An arginine on one of the target's loops offers a binder both a positive charge and a long flank to lean on. The target is a DOMON-like domain-containing protein from Cyanobacteriota, and the binder is a nanobody, numbered sequentially rather than by an antibody scheme. Every structure and outcome here is a computer prediction, not a measurement.

Target: MSIDFKLIPFGADRPIPDIEIVGKIDRCQNHLSLQYQLLGDLEKIAIPAPSDSPKRQDELWRKTCFEWFVSIPNEPQYWEFNCSPSGDWNVYHFEDYRHKMQTESTLTELPFTIDRDDDRFALSVKLNLDRLKLGDRPLDLAITAVIQNIDETVTYWALTHTGDRPDFHRRDSFILAIDQ

Starting binder: QVQLQESGGGLVQAGGSLRLSCAASGRTSSIFEMGWFRQAPGKEREFVATIIWRDGVTYYTDSVKGRFTISRDNAKNTVYLQMNSLKPDDTAVYYCAASYPPFALTPDNTENIYWGQGTQVTVSS

In silico complex, binder last:
């Protein structure tokens, strides 16, 4: 099952950078592949440099960061995945909306690759859903990004924005259904 | 830990104004967002206004837009709520709140939020 997507910025009283964020998500049985493409005036975007020793880190959302959220239909729990252009990453589990956030310790790595040209940045990640016991489950996803401009202002991008603020954790924004 | 202290509540006639203050102390360097919630007797706590600490972007619930203004003084670790054109329906205990995760200041979230003790605002007709 393969789906193309485009992220939209949350409307704010500040300039939105002249970029597009598009991508593709594929699921084949227990394997999930997600690619983001950041297109346009990338000179205006602060993109973290690759780390010599990529590792699990907290608060990656303070800088440009690609995120996605995975939930199971009719169940309150969900996971948050964070991928920095630096190679740093994290995965959190929540029992319900922002409740009992814990590091997802069953994942010790989250491999992804980066490809960058002058006006294109791409980040590709693969996940074996069996590692979370999700390989035979239908899923509802949110796909998001935090984009820091070179002037340090931040814009928030998602498939949809369902509240008065760019709250990526709102379950009614998990609109991307991905079946096995 | 973050401690929050509100002040500036009181009794005011409809159409009047009040200014609330909330001073933050403790580990304030990580605060992402600060703001105000309110709770009337017998009702659920509701979002009023927030401000993003780093860049000053503000958010308001619809019922207060154009009447309330949130602002900050980063040097004093203080946020203010200027409340104008007050209505009896604005009567509530007003709570200052702060959070570290982005946009976690919501009525449905009880985690990673620091709360003040509350200050009473009463608007008489």
């Amino acid at each position: 099952m393969s789906i193309d997507f485009k992220l939209i910025p949350f409307g704010a009283d500040r300039p939105i950078p002249d970029i597009e964020i598009v991508g593709k998500i594929d699921r084949c049985q227990n394997h999930l592949s997600l690619q983001y493409q950041l297109l346009g005036d990338l000179e205006k975007i602060a993109i973290p440099a690759p780390s010599d020793s990529p590792k699990r880190q907290d608060e990656l959302w303070r800088k440009t960061c690609f995120e996605w959220f995975v939930s199971i239909p009719n169940e309150p729990q969900y996971w948050e995945f964070n991928c920095s252009p630096s190679g740093d990453w994290n995965v959190y589990h929540f029992e319900d909306y922002r409740h009992k956030m814990q590091t997802e310790s069953t994942l010790t790595e989250l491999p992804f690759t980066i490809d960058r040209d002058d006006d294109r940045f791409a980040l590709s990640v693969k996940l074996n859903l069996d590692r979370l016991k999700l390989g035979d489950r239908p899923l509802d996803l949110a796909i998001t990004a935090v984009i820091q401009n070179i002037d340090e202002t931040v814009t928030y991008w998602a498939l949809t924005h369902t509240g008065d603020r760019p709250d990526f954790h709102r379950r009614d924004s998990f609109i991307l259904a991905i079946d096995q | 830990q973050v401690q929050l202290q509100e002040s500036g509540g009181g009794l005011v006639q409809a159409g009047g104004s009040l200014r609330l203050s909330c001073a933050a102390s403790g580990r304030t360097s990580s605060i992402f967002e600060m703001g105000w919630f309110r709770q009337a007797p017998g009702k659920e706590r509701e979002f009023v206004a927030t401000i993003i600490w780093r860049d000053g972007v503000t958010y308001y619930t619809d019922s207060v837009k154009g009447r309330f203004t949130i602002s900050r003084d980063n040097a004093k670790n203080t946020v203010y709520l200027q409340m104008n054109s007050l209505k009896p329906d604005d009567t509530a205990v007003y709570y200052c709140a702060a959070s570290y995760p982005p946009f976690a200041l919501t009525p449905d979230n009880t985690e990673n939020i620091y709360w003040g003790q509350g200050t009473q605002v009463t608007v008489s007709s």

That arginine, R165, forms a salt bridge with the binder's E33. Elsewhere, the binder's CDR1 loop meets the target's helical W61 and R62, CDR2 reaches R14, and CDR3 runs along Y97 to K100.

## Positions 103 and 104

What does F103Y/A104V do to predicted binding? It impairs it severely, leaving no reliable pose. In CDR3, F103 lies against the target's Y156, P166 and D167, and A104 against R98. Both swaps add bulk where room may be scarce, but either could be responsible.

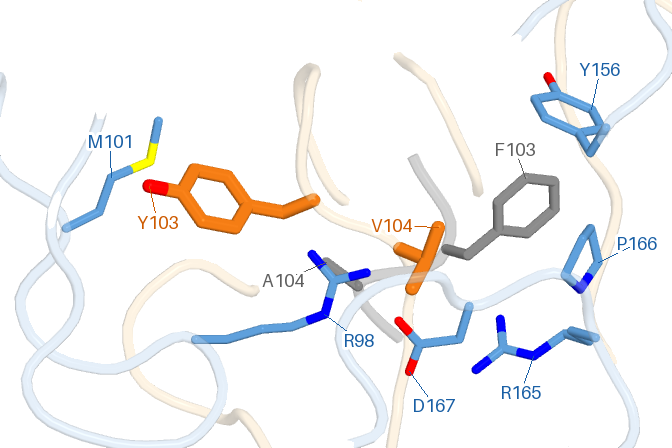
F103Y/A104V is overlaid on the earlier pose near the target's R98, Y156 and P166, with old side chains gray, new ones orange and target residues blue. Only one of the repeated predictions is pictured each time, with dashes for its possible hydrogen bonds; the text counts only contacts that most of the models share.

## Position 102

Does P102V make the modelled association less stable? Yes, much less, and the binder has no dependable placement. P102 rests on the target's W61 and makes a backbone hydrogen bond to R98. Valine is also nonpolar, so the loss is probably proline's restraint on the shape of CDR3.

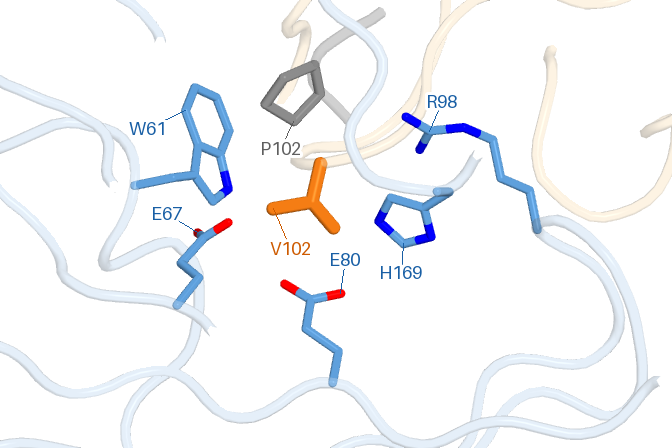
P102V is shown near the target's W61 and R98.

## Positions 55 and 109

Does D55Y/N109Q hurt or help predicted binding? It hurts badly, and no clear pose emerges. D55 in CDR2 only grazes the target's R14, while N109 in CDR3 lies against R98. One swap removes a negative charge and the other lengthens an amide, and their effects cannot be separated here.

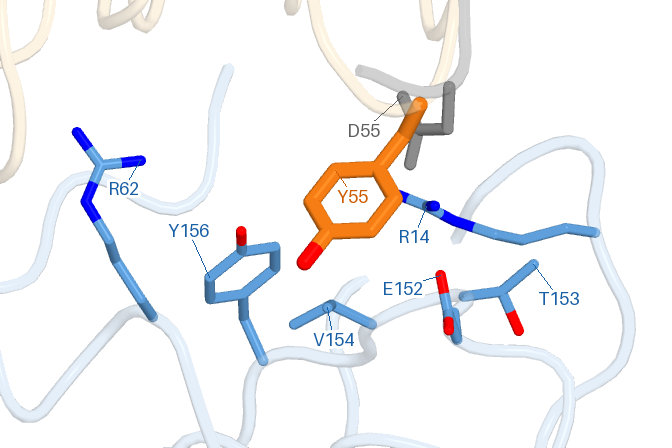
D55Y is overlaid on the earlier pose near the target's R14 and V154.

## Positions 30 and 103

How does S30Y/F103Q change computed binding? It weakens it greatly, leaving the pose uncertain. S30 in CDR1 has a backbone hydrogen bond to the target's R62. Tyrosine might crowd that spot, or polar glutamine might poorly replace F103's ring against Y156 and P166.

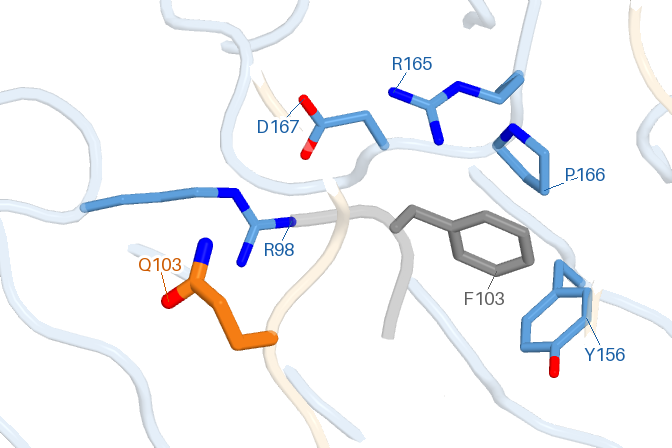
F103Q is overlaid on the earlier pose beside the target's Y156, P166 and D167.

## Position 112

Does N112Y destabilize the modelled complex? Yes, sharply, and no trustworthy arrangement remains. N112 in CDR3 has no lasting contact with the target, so the contacts do not explain this.

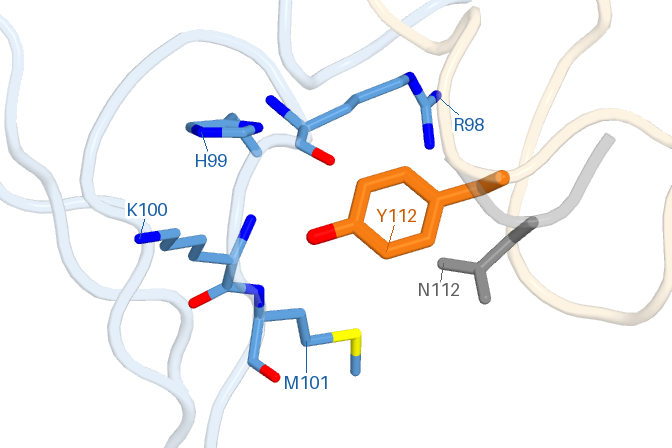
N112Y is overlaid on the earlier pose near the target's R98 to M101.

## Position 55

Is D55S expected to hurt or help binding? It hurts greatly, leaving the binder without a settled position. Aspartate only brushes the target's R14, but charges attract across a gap, and neutral serine may forfeit that pull.

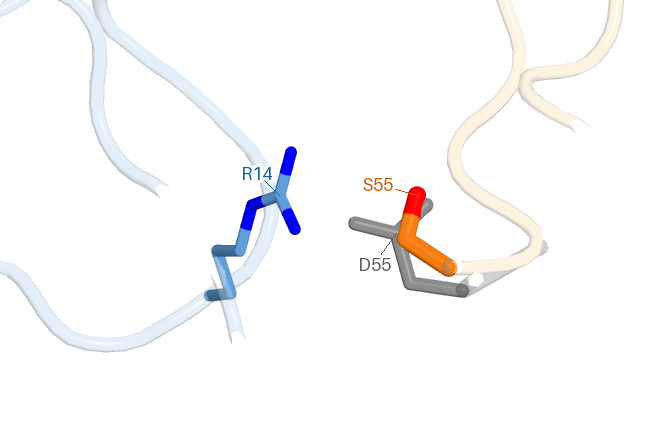
D55S is overlaid on the earlier pose near the target's R14.

## Positions 30 and 103 again

What does S30T/F103H do to modelled binding? It impairs it heavily, with no credible pose. Threonine adds a methyl group where the binder meets the target's R62, and histidine brings a smaller, more polar ring to Y156 and P166. This variant alone cannot apportion the loss.

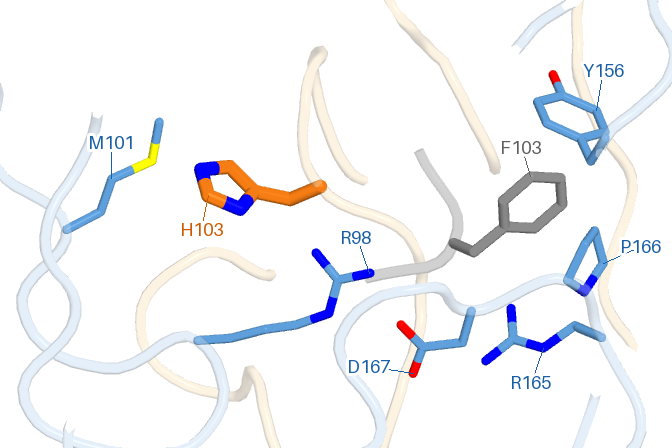
F103H is overlaid on the earlier pose beside the target's Y156, P166 and D167.

## Position 55 again

Does D55N make the predicted association less stable? Yes, far less, and the placement is unreliable. Asparagine keeps aspartate's shape near the target's R14 but lacks its charge. So do serine and tyrosine lack that charge, which suggests it is what this position needs.

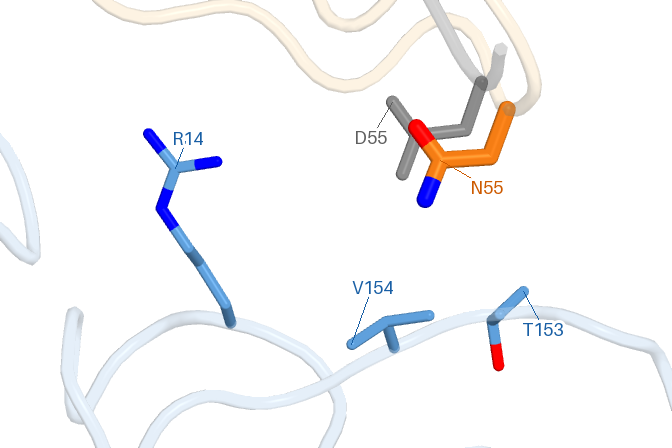
D55N is shown near the target's R14, T153 and V154.

## Position 30

Does S30T hurt or help computed binding? Neither: it fares about the same and is not kept. The backbone hydrogen bond to the target's R62 disappears, while the binder's Y100 gains a hydrogen bond and packing with the target's E59, perhaps in compensation. This points to F103H as the likelier source of the loss in S30T/F103H.

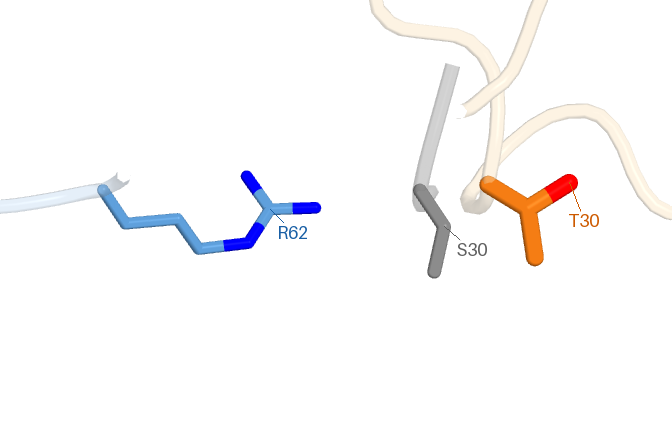
S30T is shown beside the target's R62.

## Positions 102 and 105

What happens to predicted binding with P102S/L105V? It falls steeply, and the binder shifts. S102 hydrogen-bonds to the target's Y156 instead of meeting W61 and R98. V105 touches W61, Y156 and F168, replacing L105's backbone hydrogen bond to R165.

The binder's R54 gains a salt bridge to the target's E152, but E33 loses its bridge to R165, F32 leaves W61 and F103 leaves Y156. The new contacts apparently cannot replace the old.

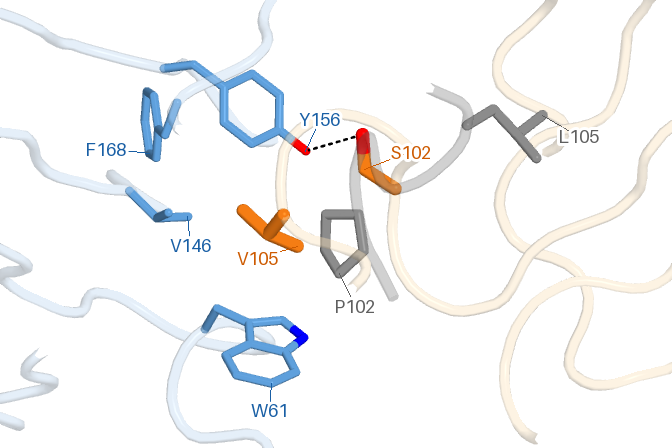
P102S/L105V is shown near the target's W61, Y156 and F168, with the old binder overlaid on the new pose.

## Position 50

Does T50K make the computed complex less stable? Yes, markedly, and no convincing pose is found. T50 in CDR2 sits at the fringe of the target's R165, so a long, positive lysine could crowd or repel that arginine.

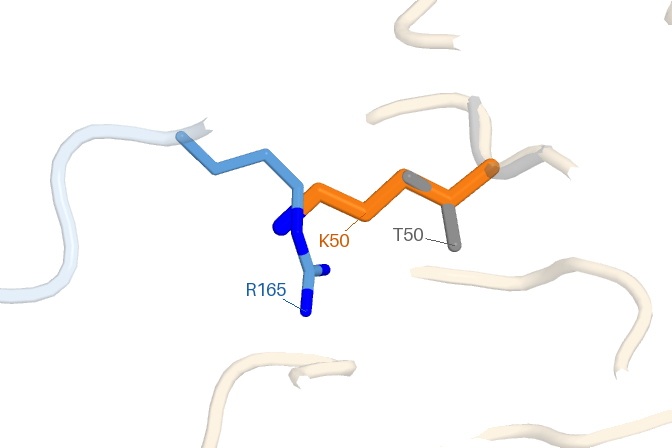
T50K is overlaid on the earlier pose near the target's R165.

## Positions 54 and 105

Does R54K/L105S hurt or help modelled binding? It hurts a great deal, and the pose becomes doubtful. R54 in CDR2 hydrogen-bonds to the backbone of the target's R62, which shorter lysine may not reach. L105 bonds to R165 through its own backbone, which serine might position differently. Either swap could be the cause.

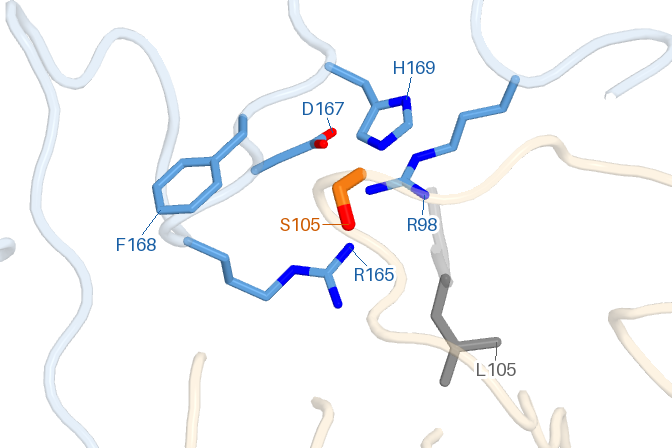
L105S is overlaid on the earlier pose near the target's R165, D167 and F168.

## Position 99

What does S99A do to expected binding? It impairs it severely, leaving no firm placement. The binder's S99 makes no persistent target contact, so the interface offers no explanation. Its hydroxyl may support CDR3 from within.

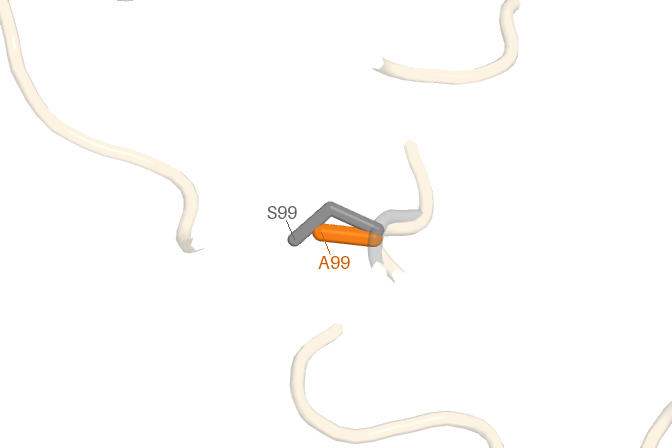
S99A is overlaid on the earlier pose, with no target residue close enough to draw.

## Position 30 again

Does S30G make the modelled association less stable? No, it becomes more stable, and this variant is now the best design so far. G30 keeps the backbone hydrogen bond to the target's R62, while the binder's Y59 trades contact with F10 for a hydrogen bond to R14. A backbone bond needs no side chain, and glycine's flexibility may let CDR1 settle more comfortably.

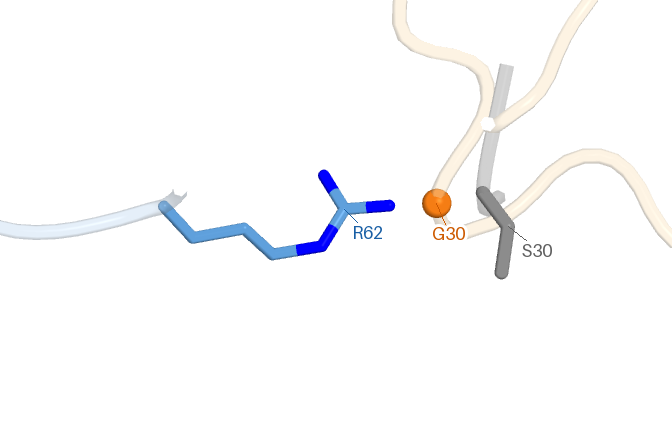
S30G is shown beside the target's R62.

## Positions 30 and 103 on the glycine design

Does G30D/F103S hurt or help predicted binding? It hurts badly, no reliable pose remains, and G30 stays. Aspartate adds bulk and charge at the backbone contact with the target's R62. Serine removes the ring lying against Y156, R165, P166 and D167. Every variant replacing F103 fares poorly, though each carries another swap too.

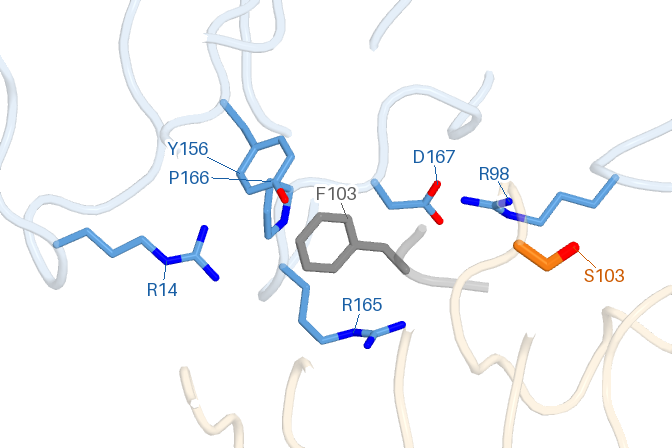
F103S is overlaid on the earlier pose near the target's Y156, R165, P166 and D167.

## Position 101

What does P101H do to computed binding? It enhances it, and joins S30G in the best design so far. The binder's P101 only skims the target's W61 and R98, whereas histidine rests against the target's M101. A ring against methionine is often favorable, and here it seems to outweigh A104's lost contact with R98.

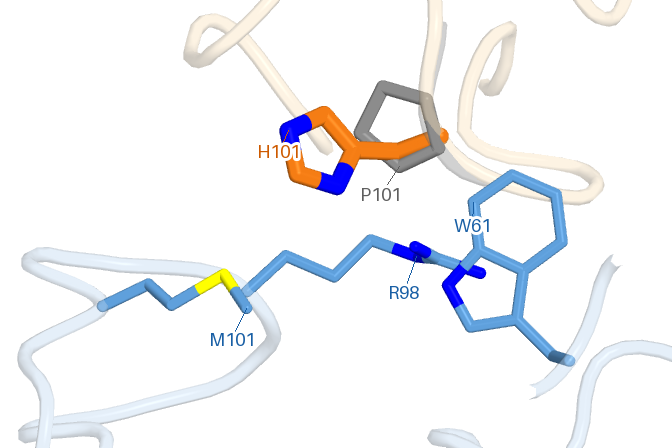
P101H is shown near the target's W61, R98 and M101.

## Positions 27 and 111

Does R27K/E111D make the predicted association less stable? No, it is more stable than the best design so far, and both swaps are kept. R27 in CDR1 grazes the target's E59, while K27 has no lasting contact. D111 in CDR3 preserves glutamate's hydrogen bonds to the target's H99 and K100 backbone, and still lies against H99. The binder's A104 regains R98. The shorter acid may draw CDR3 closer, but neither swap is tested alone.

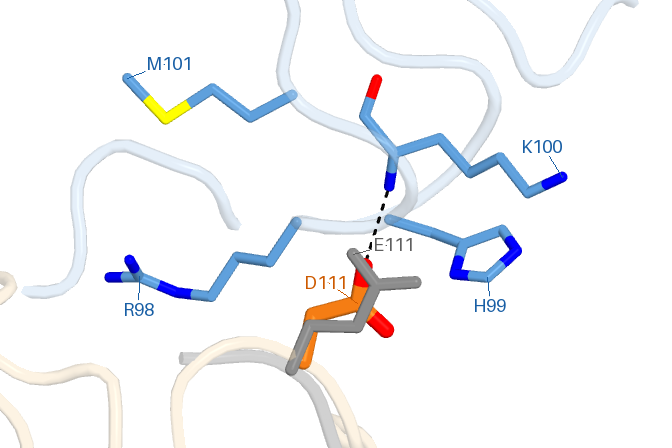
E111D is shown near the target's H99 and K100.

## The resulting design

The best design overall carries R27K/S30G/P101H/E111D. Its predicted binding is far better than the starting binder's, and its interface is modelled with confidence.

Final binder: QVQLQESGGGLVQAGGSLRLSCAASGKTSGIFEMGWFRQAPGKEREFVATIIWRDGVTYYTDSVKGRFTISRDNAKNTVYLQMNSLKPDDTAVYYCAASYHPFALTPDNTDNIYWGQGTQVTVSS

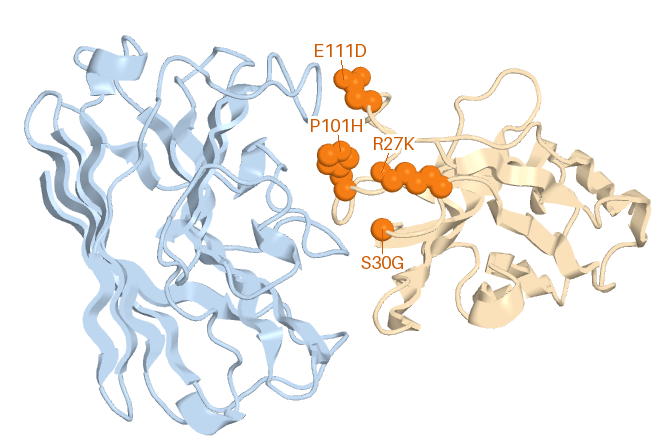
The whole final complex shows the target in pale blue, the binder in pale orange and the changed side chains as orange spheres.

## What this target wants

The predictions favor acids facing the target's arginines: the binder's E33 at R165, and D55, which forms a salt bridge with R14 in the final model. Around the target's W61 and R62, they favor glycine at binder position 30, with F32 and R54 retained. The binder's Y59 links the target's D13 and R14 to R165 and P166.

In CDR3, the predictions favor histidine at 101 against the target's M101, proline at 102 against W61, and an acid at 111 beside H99. Less certainly, they favor phenylalanine at 103 against Y156 and P166, with A104 and L105 preserved.

They disfavor neutralizing the binder's D55, replacing P102, or putting lysine at position 50 near the target's R165. Even the binder's S99 and N112, which make no steady target contact, appear best left alone.